# Mutating a minibinder against the ferric uptake regulation protein

A histidine stands out on the target, the ferric uptake regulation protein of Pseudomonadota: a polar ring on a helix, beside a largely hydrophobic patch flanked by charges.

Target: MLRDSGITPTHQRIKIGEVLFSCKQHLSAEQVLVAVNQDDDEVSKATVYNTLGVFAQHGLIREVIVDPSKVFYDSNLSKHHHLYYSDTGELEDVANESVEISKLPELPSDLKIEDVDVIIRVHRN

Starting minibinder: NNEEKQYEYQKLLFIFLLVAEEYEEKKKENGSEVDEEEYMKELKELAKERGLSKEFTEELIEYFKEYLKSGNIEEVAKEILKKIEEQ

In silico complex, binder last:
């Protein structure tokens, strides 16, 4: 089958994926938008936000929520935790085995833990 | 190695979601008159373009067939995600 020659939603979504999966990284939606459009302005803001949401909903990427106004999309699906630099707004991977959680609260028996995320918030002196 | 298999499954899930979402969008526009074979062809073309190995392309095809039968993107995506987690 011949592909559409114009700019399509699938074409835009491929460009978003190419940015996300070029390396293990954490990008905000705005960083993705800037990166996908650096050569030309082919991808809309709406398409970026919707695509990131769909990818996160289905586990292709992870949402790392530092606070209500700041969400990172993490393309590294291995189990790990994060270091957040409150002075620069940067996020850094922390290996799963470098953090030991010795105790979690007792939970009602009808609950199942899906995940435990550790975010270590720091600032440089 | 496990990192290469994880990358292949991540690529597989990426291609699956691209085509499945496009199929769902077309179904919403045209109702039930959507050519499944057209989307299966697109799936295979994307697998080739993105460099998915033949082994993983066969798995992708089977996942898409499962999606076409069930109509449930989330269920199939969870199965693929489990493969990623197993690596």
């Amino acid at each position: 089958m011949l592909r559409d020659s114009g700019i399509t939603p699938t074409h835009q979504r491929i460009k978003i994926g190419e940015v996300l999966f070029s390396c293990k990284q954490h990008l905000s939606a705005e960083q993705v938008l800037v990166a996908v459009n650096q050569d030309d302005d082919e991808v809309s803001k709406a398409t970026v936000y919707n695509t990131l949401g769909v990818f996160a909903q289905h586990g292709l990427i992870r949402e790392v929520i530092v606070d209500p106004s700041k969400v990172f999309y993490d393309s590294n699906l291995s189990k790990h935790h994060h270091l957040y630099y409150s002075d620069t707004g940067e996020l850094e991977d922390v290996a799963n085995e470098s953090v030991e959680i010795s105790k979690l609260p007792e939970l009602p028996s009808d609950l199942k833990i899906e995940d435990v995320d550790v975010i270590i918030r720091v600032h440089r002196n | 190695n496990n990192e290469e298999k994880q990358y292949e499954y991540q690529k597989l899930l990426f291609i699956f979601l691209l085509v499945a979402e496009e199929y769902e969008e077309k179904k919403k526009e045209n109702g039930s008159e959507v050519d499944e074979e057209e989307y299966m062809k697109e799936l295979k073309e994307l697998a080739k373009e993105r460099g998915l190995s033949k082994e993983f392309t066969e798995e992708l095809i089977e996942y898409f067939k499962e999606y076409l039968k069930s109509g449930n993107i989330e269920e199939v995506a969870k199965e693929i995600l489990k493969k990623i987690e197993e690596q």

That histidine is His58. The binder's helices 1 and 4 meet it, helix 1 also covers the patch, and helix 2 reaches the target's Glu18. All structures and binding effects here come from computation, not experiment. Each variant is compared with the parent, the best design so far, and its mutations are dropped unless stated otherwise.

## E22D/E45K

What follows from shortening one binder acid and reversing another's charge?

Prediction: The pair is predicted to be neutral. Asp22 keeps Glu22's hydrogen bond to the target's Thr10, while position 45, on helix 2, has no lasting contact either way.

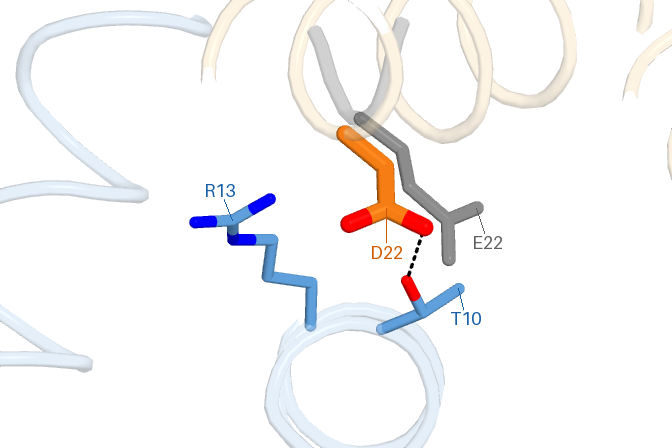
E22D near the target's Thr10 and Arg13, with the old side chain gray, the new one orange and target residues blue. Dashes in these pictures mark polar contacts in a single prediction; some don't hold up in repeat predictions, and the text doesn't count them.

## E25Q/R50Y

What if two charged binder residues become uncharged?

Prediction: Predicted affinity falls. Gln25 gives up the salt bridge to the target's Arg13, and Tyr50 trades the one to Glu18 for a backbone hydrogen bond with Ile14. The binder's Glu49 also ends up near Glu18, probably adding repulsion.

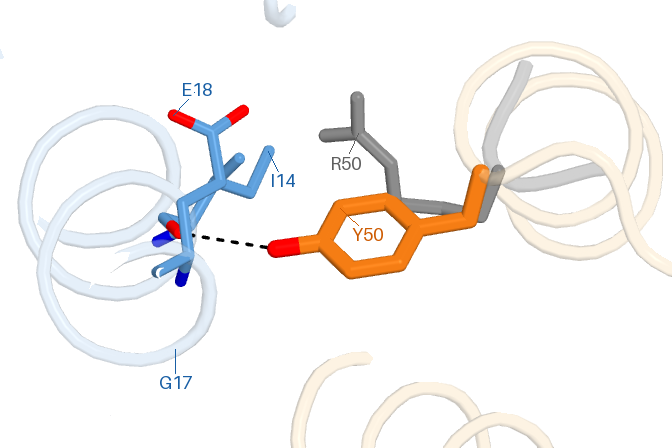
R50Y with the target's Ile14, Gly17 and Glu18.

## E38A/R50M

How does helix 2 fare with two nonpolar replacements?

Prediction: The variant comes out behind in the prediction. Position 38 has no steady contact before or after, but Met50 cannot pair with the target's Glu18 as arginine did. That acid may want a polar partner.

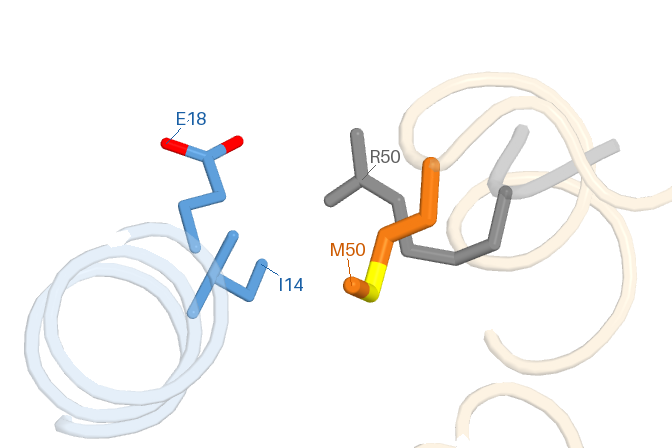
R50M with the target's Ile14 and Glu18.

## E21F/E45Q

What do an aromatic ring on helix 1 and an amide on helix 2 bring?

Prediction: The predicted effect is strongly negative, and no reliable complex emerges. The binder's Glu21 lay against the target's Val54, where a rigid ring may not fit. Position 45 had no steady contact to lose.

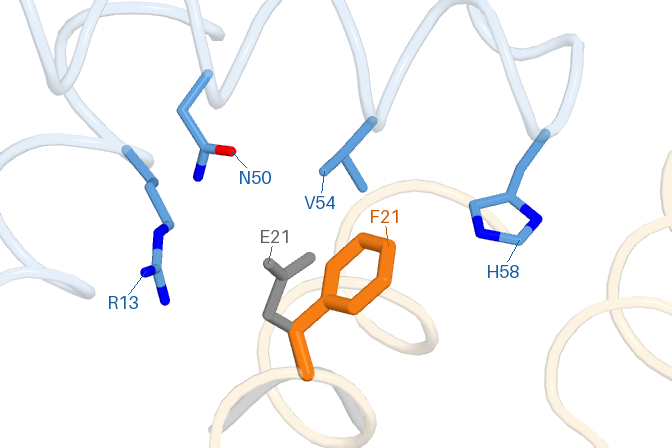
E21F laid onto the parent's pose, near the target's Arg13, Val54 and His58.

## E22S/E25W

What if neighboring acids on helix 1 become serine and tryptophan?

Prediction: This variant is predicted to bind more weakly. Ser22 still hydrogen-bonds to the target's Thr10, but Trp25 abandons the Arg13 salt bridge, the likelier cost. New helix 2 packing on the target's Leu2 apparently fails to compensate.

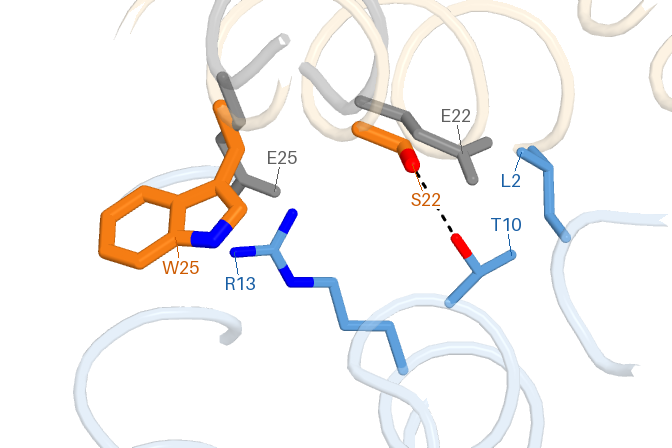
E22S/E25W with the target's Leu2, Thr10 and Arg13.

## E21Y/E22S

And if that serine comes with tyrosine at 21?

Prediction: Predicted affinity falls sharply, leaving the binder's placement uncertain. Ser22 could reach the target's Thr10 in the previous variant, so suspicion rests on another ring beside Val54.

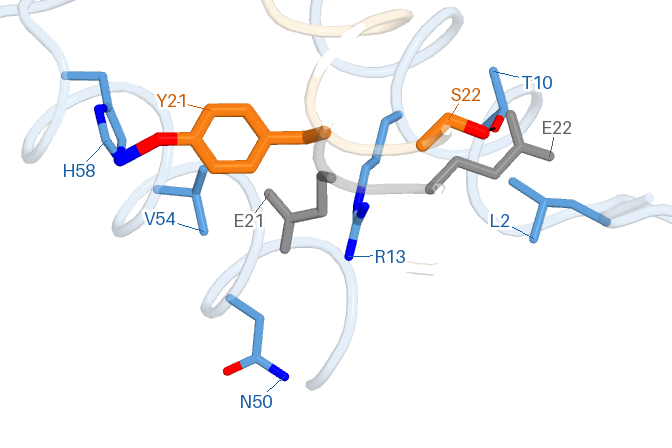
E21Y/E22S near the target's Thr10, Arg13 and Val54.

## L17Y/E74K

What happens when two binder residues touching the histidine change?

Prediction: The pair is predicted to be highly deleterious, with no trustworthy pose. Leu17 nestled against the target's His58 and Leu60, and Glu74 against His58. Tyrosine may be too bulky there, though the charge reversal could contribute.

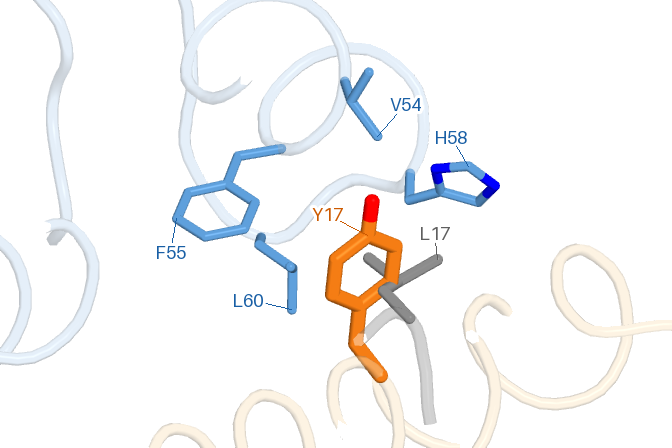
L17Y with the target's Val54, Phe55, His58 and Leu60.

## Q10Y/E49D

What about tyrosine early in helix 1 and a shorter acid on helix 2?

Prediction: The variant comes out far behind, and the prediction settles on no clear pose. The binder's Gln10 touched the target's Phe21 and Leu77 and hydrogen-bonded to the Ser75 backbone, a fit tyrosine may not reproduce. Glu49 had no steady partner.

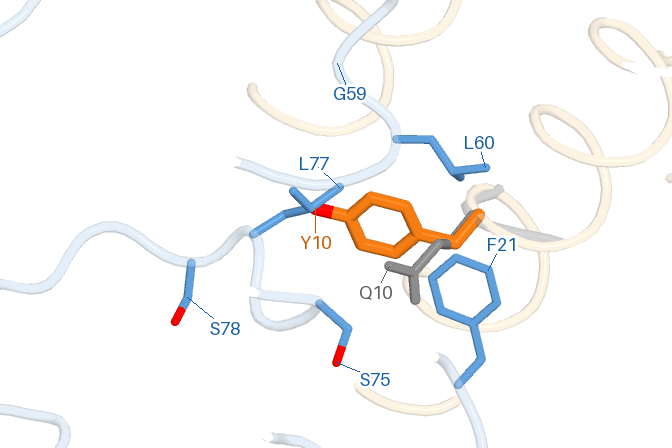
Q10Y laid onto the parent's pose, near the target's Phe21, Ser75 and Leu77.

## E3I/F14N

What if helix 1 turns nonpolar at its tip and polar near its middle?

Prediction: Much weaker binding is predicted, without a dependable structure. The binder's Phe14 covered the target's Gly17, Phe21, Phe55 and Leu60, a greasy surface ill suited to asparagine. Isoleucine also cannot keep Glu3's salt bridge to the target's Lys24.

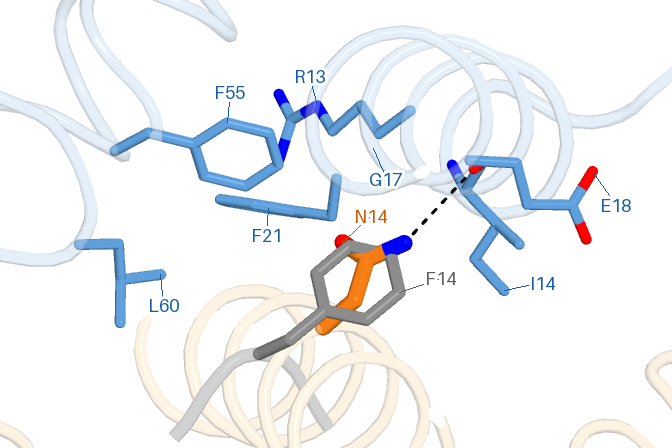
F14N among the target's Gly17, Phe21, Phe55 and Leu60.

## L17W/I84V

How does enlarging one binder hydrophobe and shrinking another play out?

Prediction: The predicted effect is heavily negative, and the docking is unresolved. Tryptophan, like tyrosine, may crowd the target's His58 and Leu60. Valine also shortens a side chain that rested on the target's Leu77.

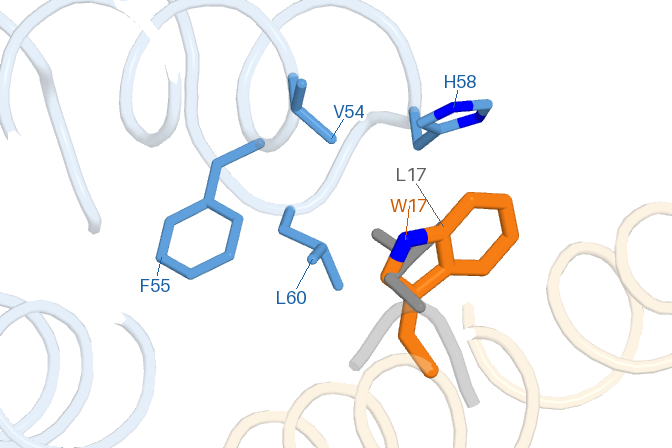
L17W with the target's Val54, Phe55, His58 and Leu60.

## E38K/A77L

What comes of lysine on helix 2 and leucine on helix 4?

Prediction: Predicted affinity falls steeply. Lys38 makes no steady contact. The binder's Leu77 touches the target's His58 as alanine did, but its Glu21 leaves Val54, so the extra bulk may displace helix 1.

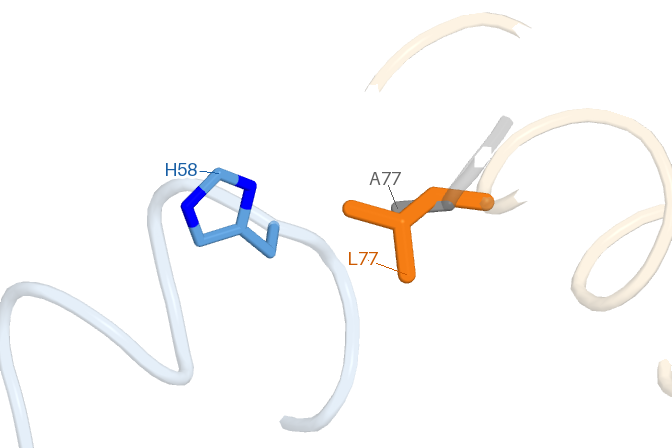
A77L beside the target's His58.

## E21D/I84V

What if two contacting binder residues each lose a carbon?

Prediction: The variant is predicted to bind far more weakly. Asp21 leaves the target's Val54 for a salt bridge with Arg13, and Val84 only grazes the target's Leu77. The lost packing seems to outweigh the new charge pair.

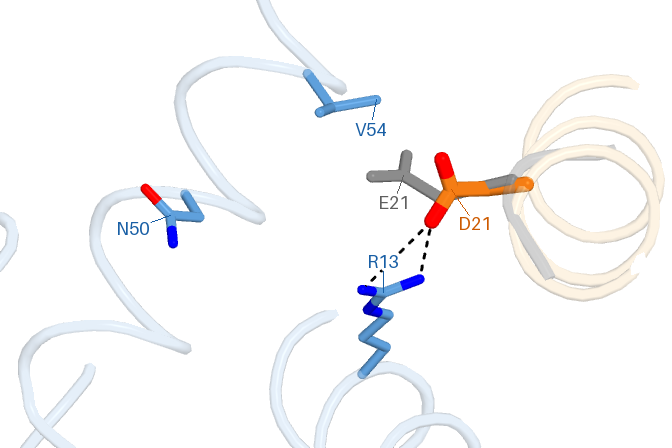
E21D with the target's Arg13, Asn50 and Val54.

## K41N/L46K

What do asparagine and lysine do on helix 2?

Prediction: They are predicted to be severely deleterious, with no credible pose. The binder's Lys41 had no steady contact and Leu46 just brushed the target's Ile14, so contacts explain little. Lys46 may put a charge somewhere partly buried.

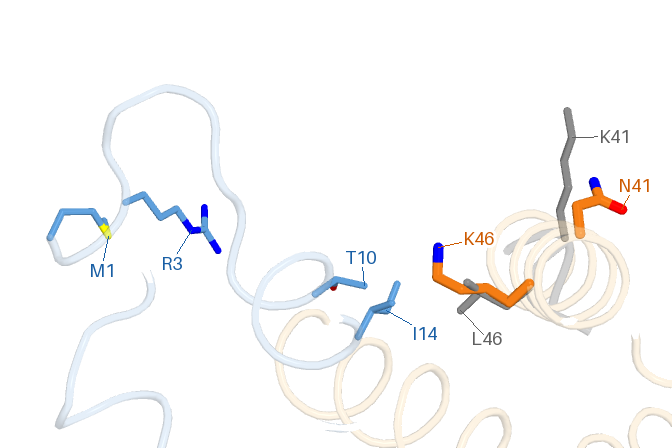
L46K/K41N near the target's Arg3, Thr10 and Ile14.

## E22R/E45D

What if binder position 22 turns positive while 45 shortens?

Prediction: The variant lands far behind in the prediction, with no convincing placement. Glu22 hydrogen-bonded to the target's Thr10 close to Arg13, which could repel an arginine. Position 45 had no steady partner.

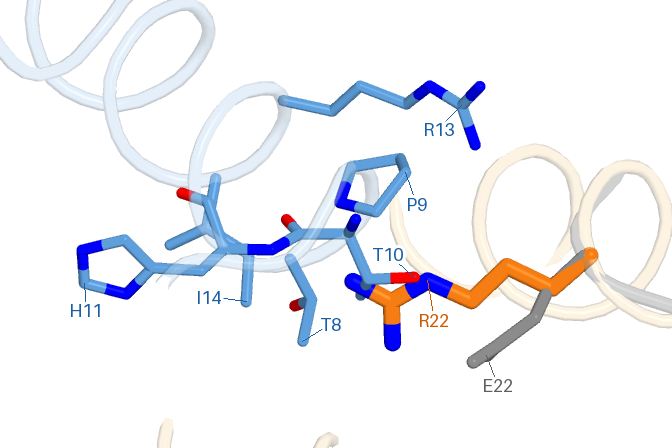
E22R laid onto the parent's pose, near the target's Thr10, His11 and Arg13.

## R50Q/I73L

How do glutamine on helix 2 and leucine on helix 4 compare?

Prediction: The pair is predicted to be beneficial and becomes the parent. Gln50 replaces the salt bridge to the target's Glu18 with a hydrogen bond, keeping a partner that tyrosine and methionine lost. Leu73 touches the target's His58 more lightly than isoleucine did. Neither mutation can be credited alone.

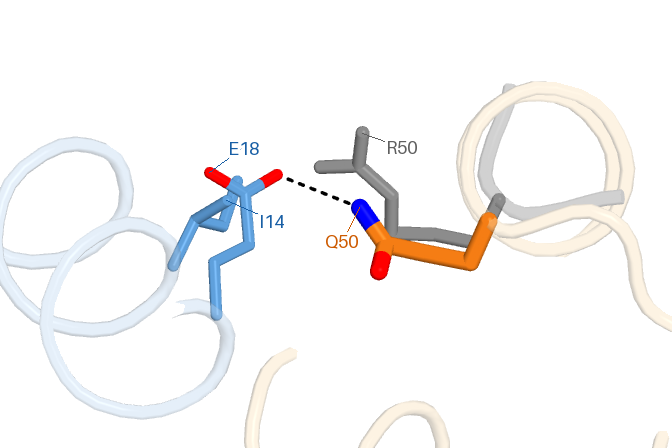
R50Q with the target's Ile14 and Glu18.

## L13M/L18I

What if two leucines on helix 1 change shape?

Prediction: Predicted affinity rises, and both mutations are carried forward. Met13 reaches the target's His58 as well as Leu60, while Ile18 adds Ile14 and Phe55 to its contact with Arg13. The binder's Leu17 also gains Phe55, though its Phe14 loses Leu60. Together they probably fill the patch more snugly.

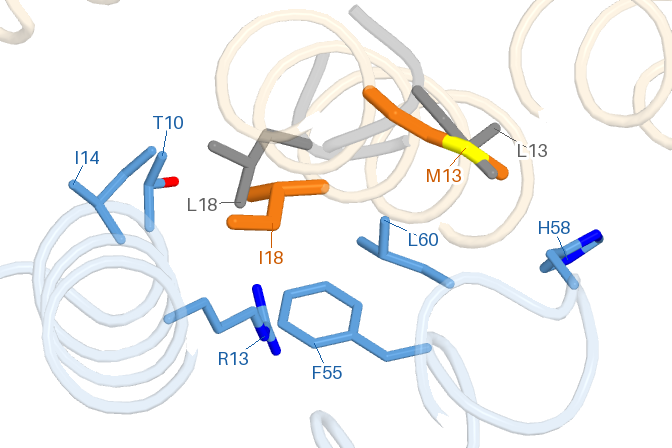
L18I/L13M with the target's Arg13, Ile14, Phe55, His58 and Leu60.

## E42L/E74K

What happens when helices 2 and 4 each give up an acid?

Prediction: The predicted effect is about nil. Leu42 packs on the target's Thr10 where glutamate hydrogen-bonded, and Lys74 merely skims Gln57 and His58. Its tolerance here points to Tyr17 as the problem in L17Y/E74K.

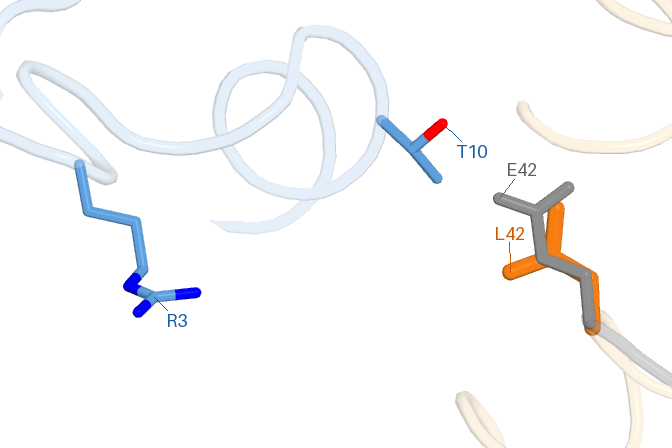
E42L with the target's Arg3 and Thr10.

## Q10Y/L17H

What about polar rings at binder positions 10 and 17?

Prediction: This variant is predicted to bind much more weakly. Tyr10 keeps contact with the target's Phe21, but His17 loses Phe55, and the binder's Met13 and Ala77 slip off His58. Either ring could be responsible.

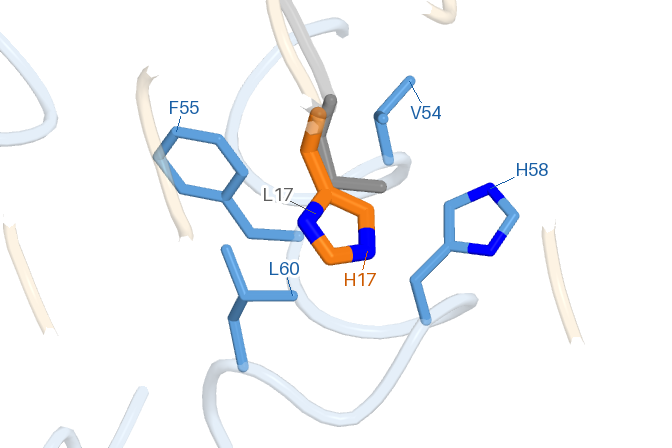
L17H with the target's Val54, Phe55, His58 and Leu60.

## What the target wants

The best design carries L13M/L18I/R50Q/I73L. It is predicted to bind much more tightly than the start, with a confidently modelled interface.

Final sequence: NNEEKQYEYQKLMFIFLIVAEEYEEKKKENGSEVDEEEYMKELKELAKEQGLSKEFTEELIEYFKEYLKSGNLEEVAKEILKKIEEQ

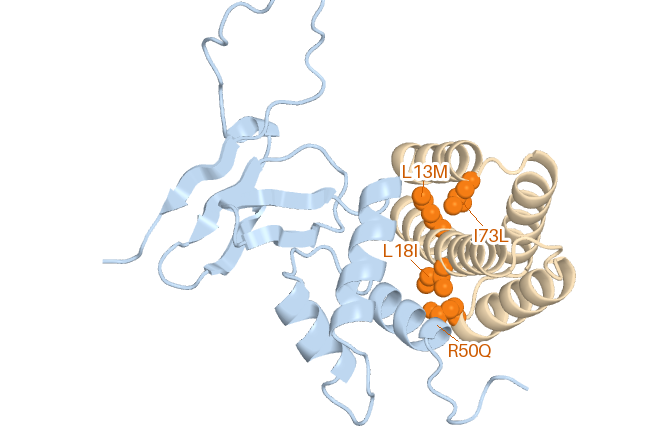
The final complex, target pale blue and binder pale orange, with mutated side chains as orange spheres.

The predictions favor a close-fitting hydrophobic face on helix 1: the binder's Phe14 over the target's Gly17, Phe21 and Phe55, with aliphatic Met13, Leu17 and Ile18 spanning Ile14 to Leu60. Helix 4 meets the target's His58 with leucine at 73 and a small alanine at 77.

Around this core, they favor binder Gln10 against the target's Phe21, full-length Glu21 along Val54, an acid at 22 near Thr10 and Arg13, nonpolar Leu46 on Ile14, and a hydrogen-bond donor at 50 for Glu18.

Since mutations came in pairs, the cautions are inferences: avoid rings at binder positions 10, 17 and 21, a polar residue at 14, bulk at 77, shortening at 84, and positive charge at 22 or 46.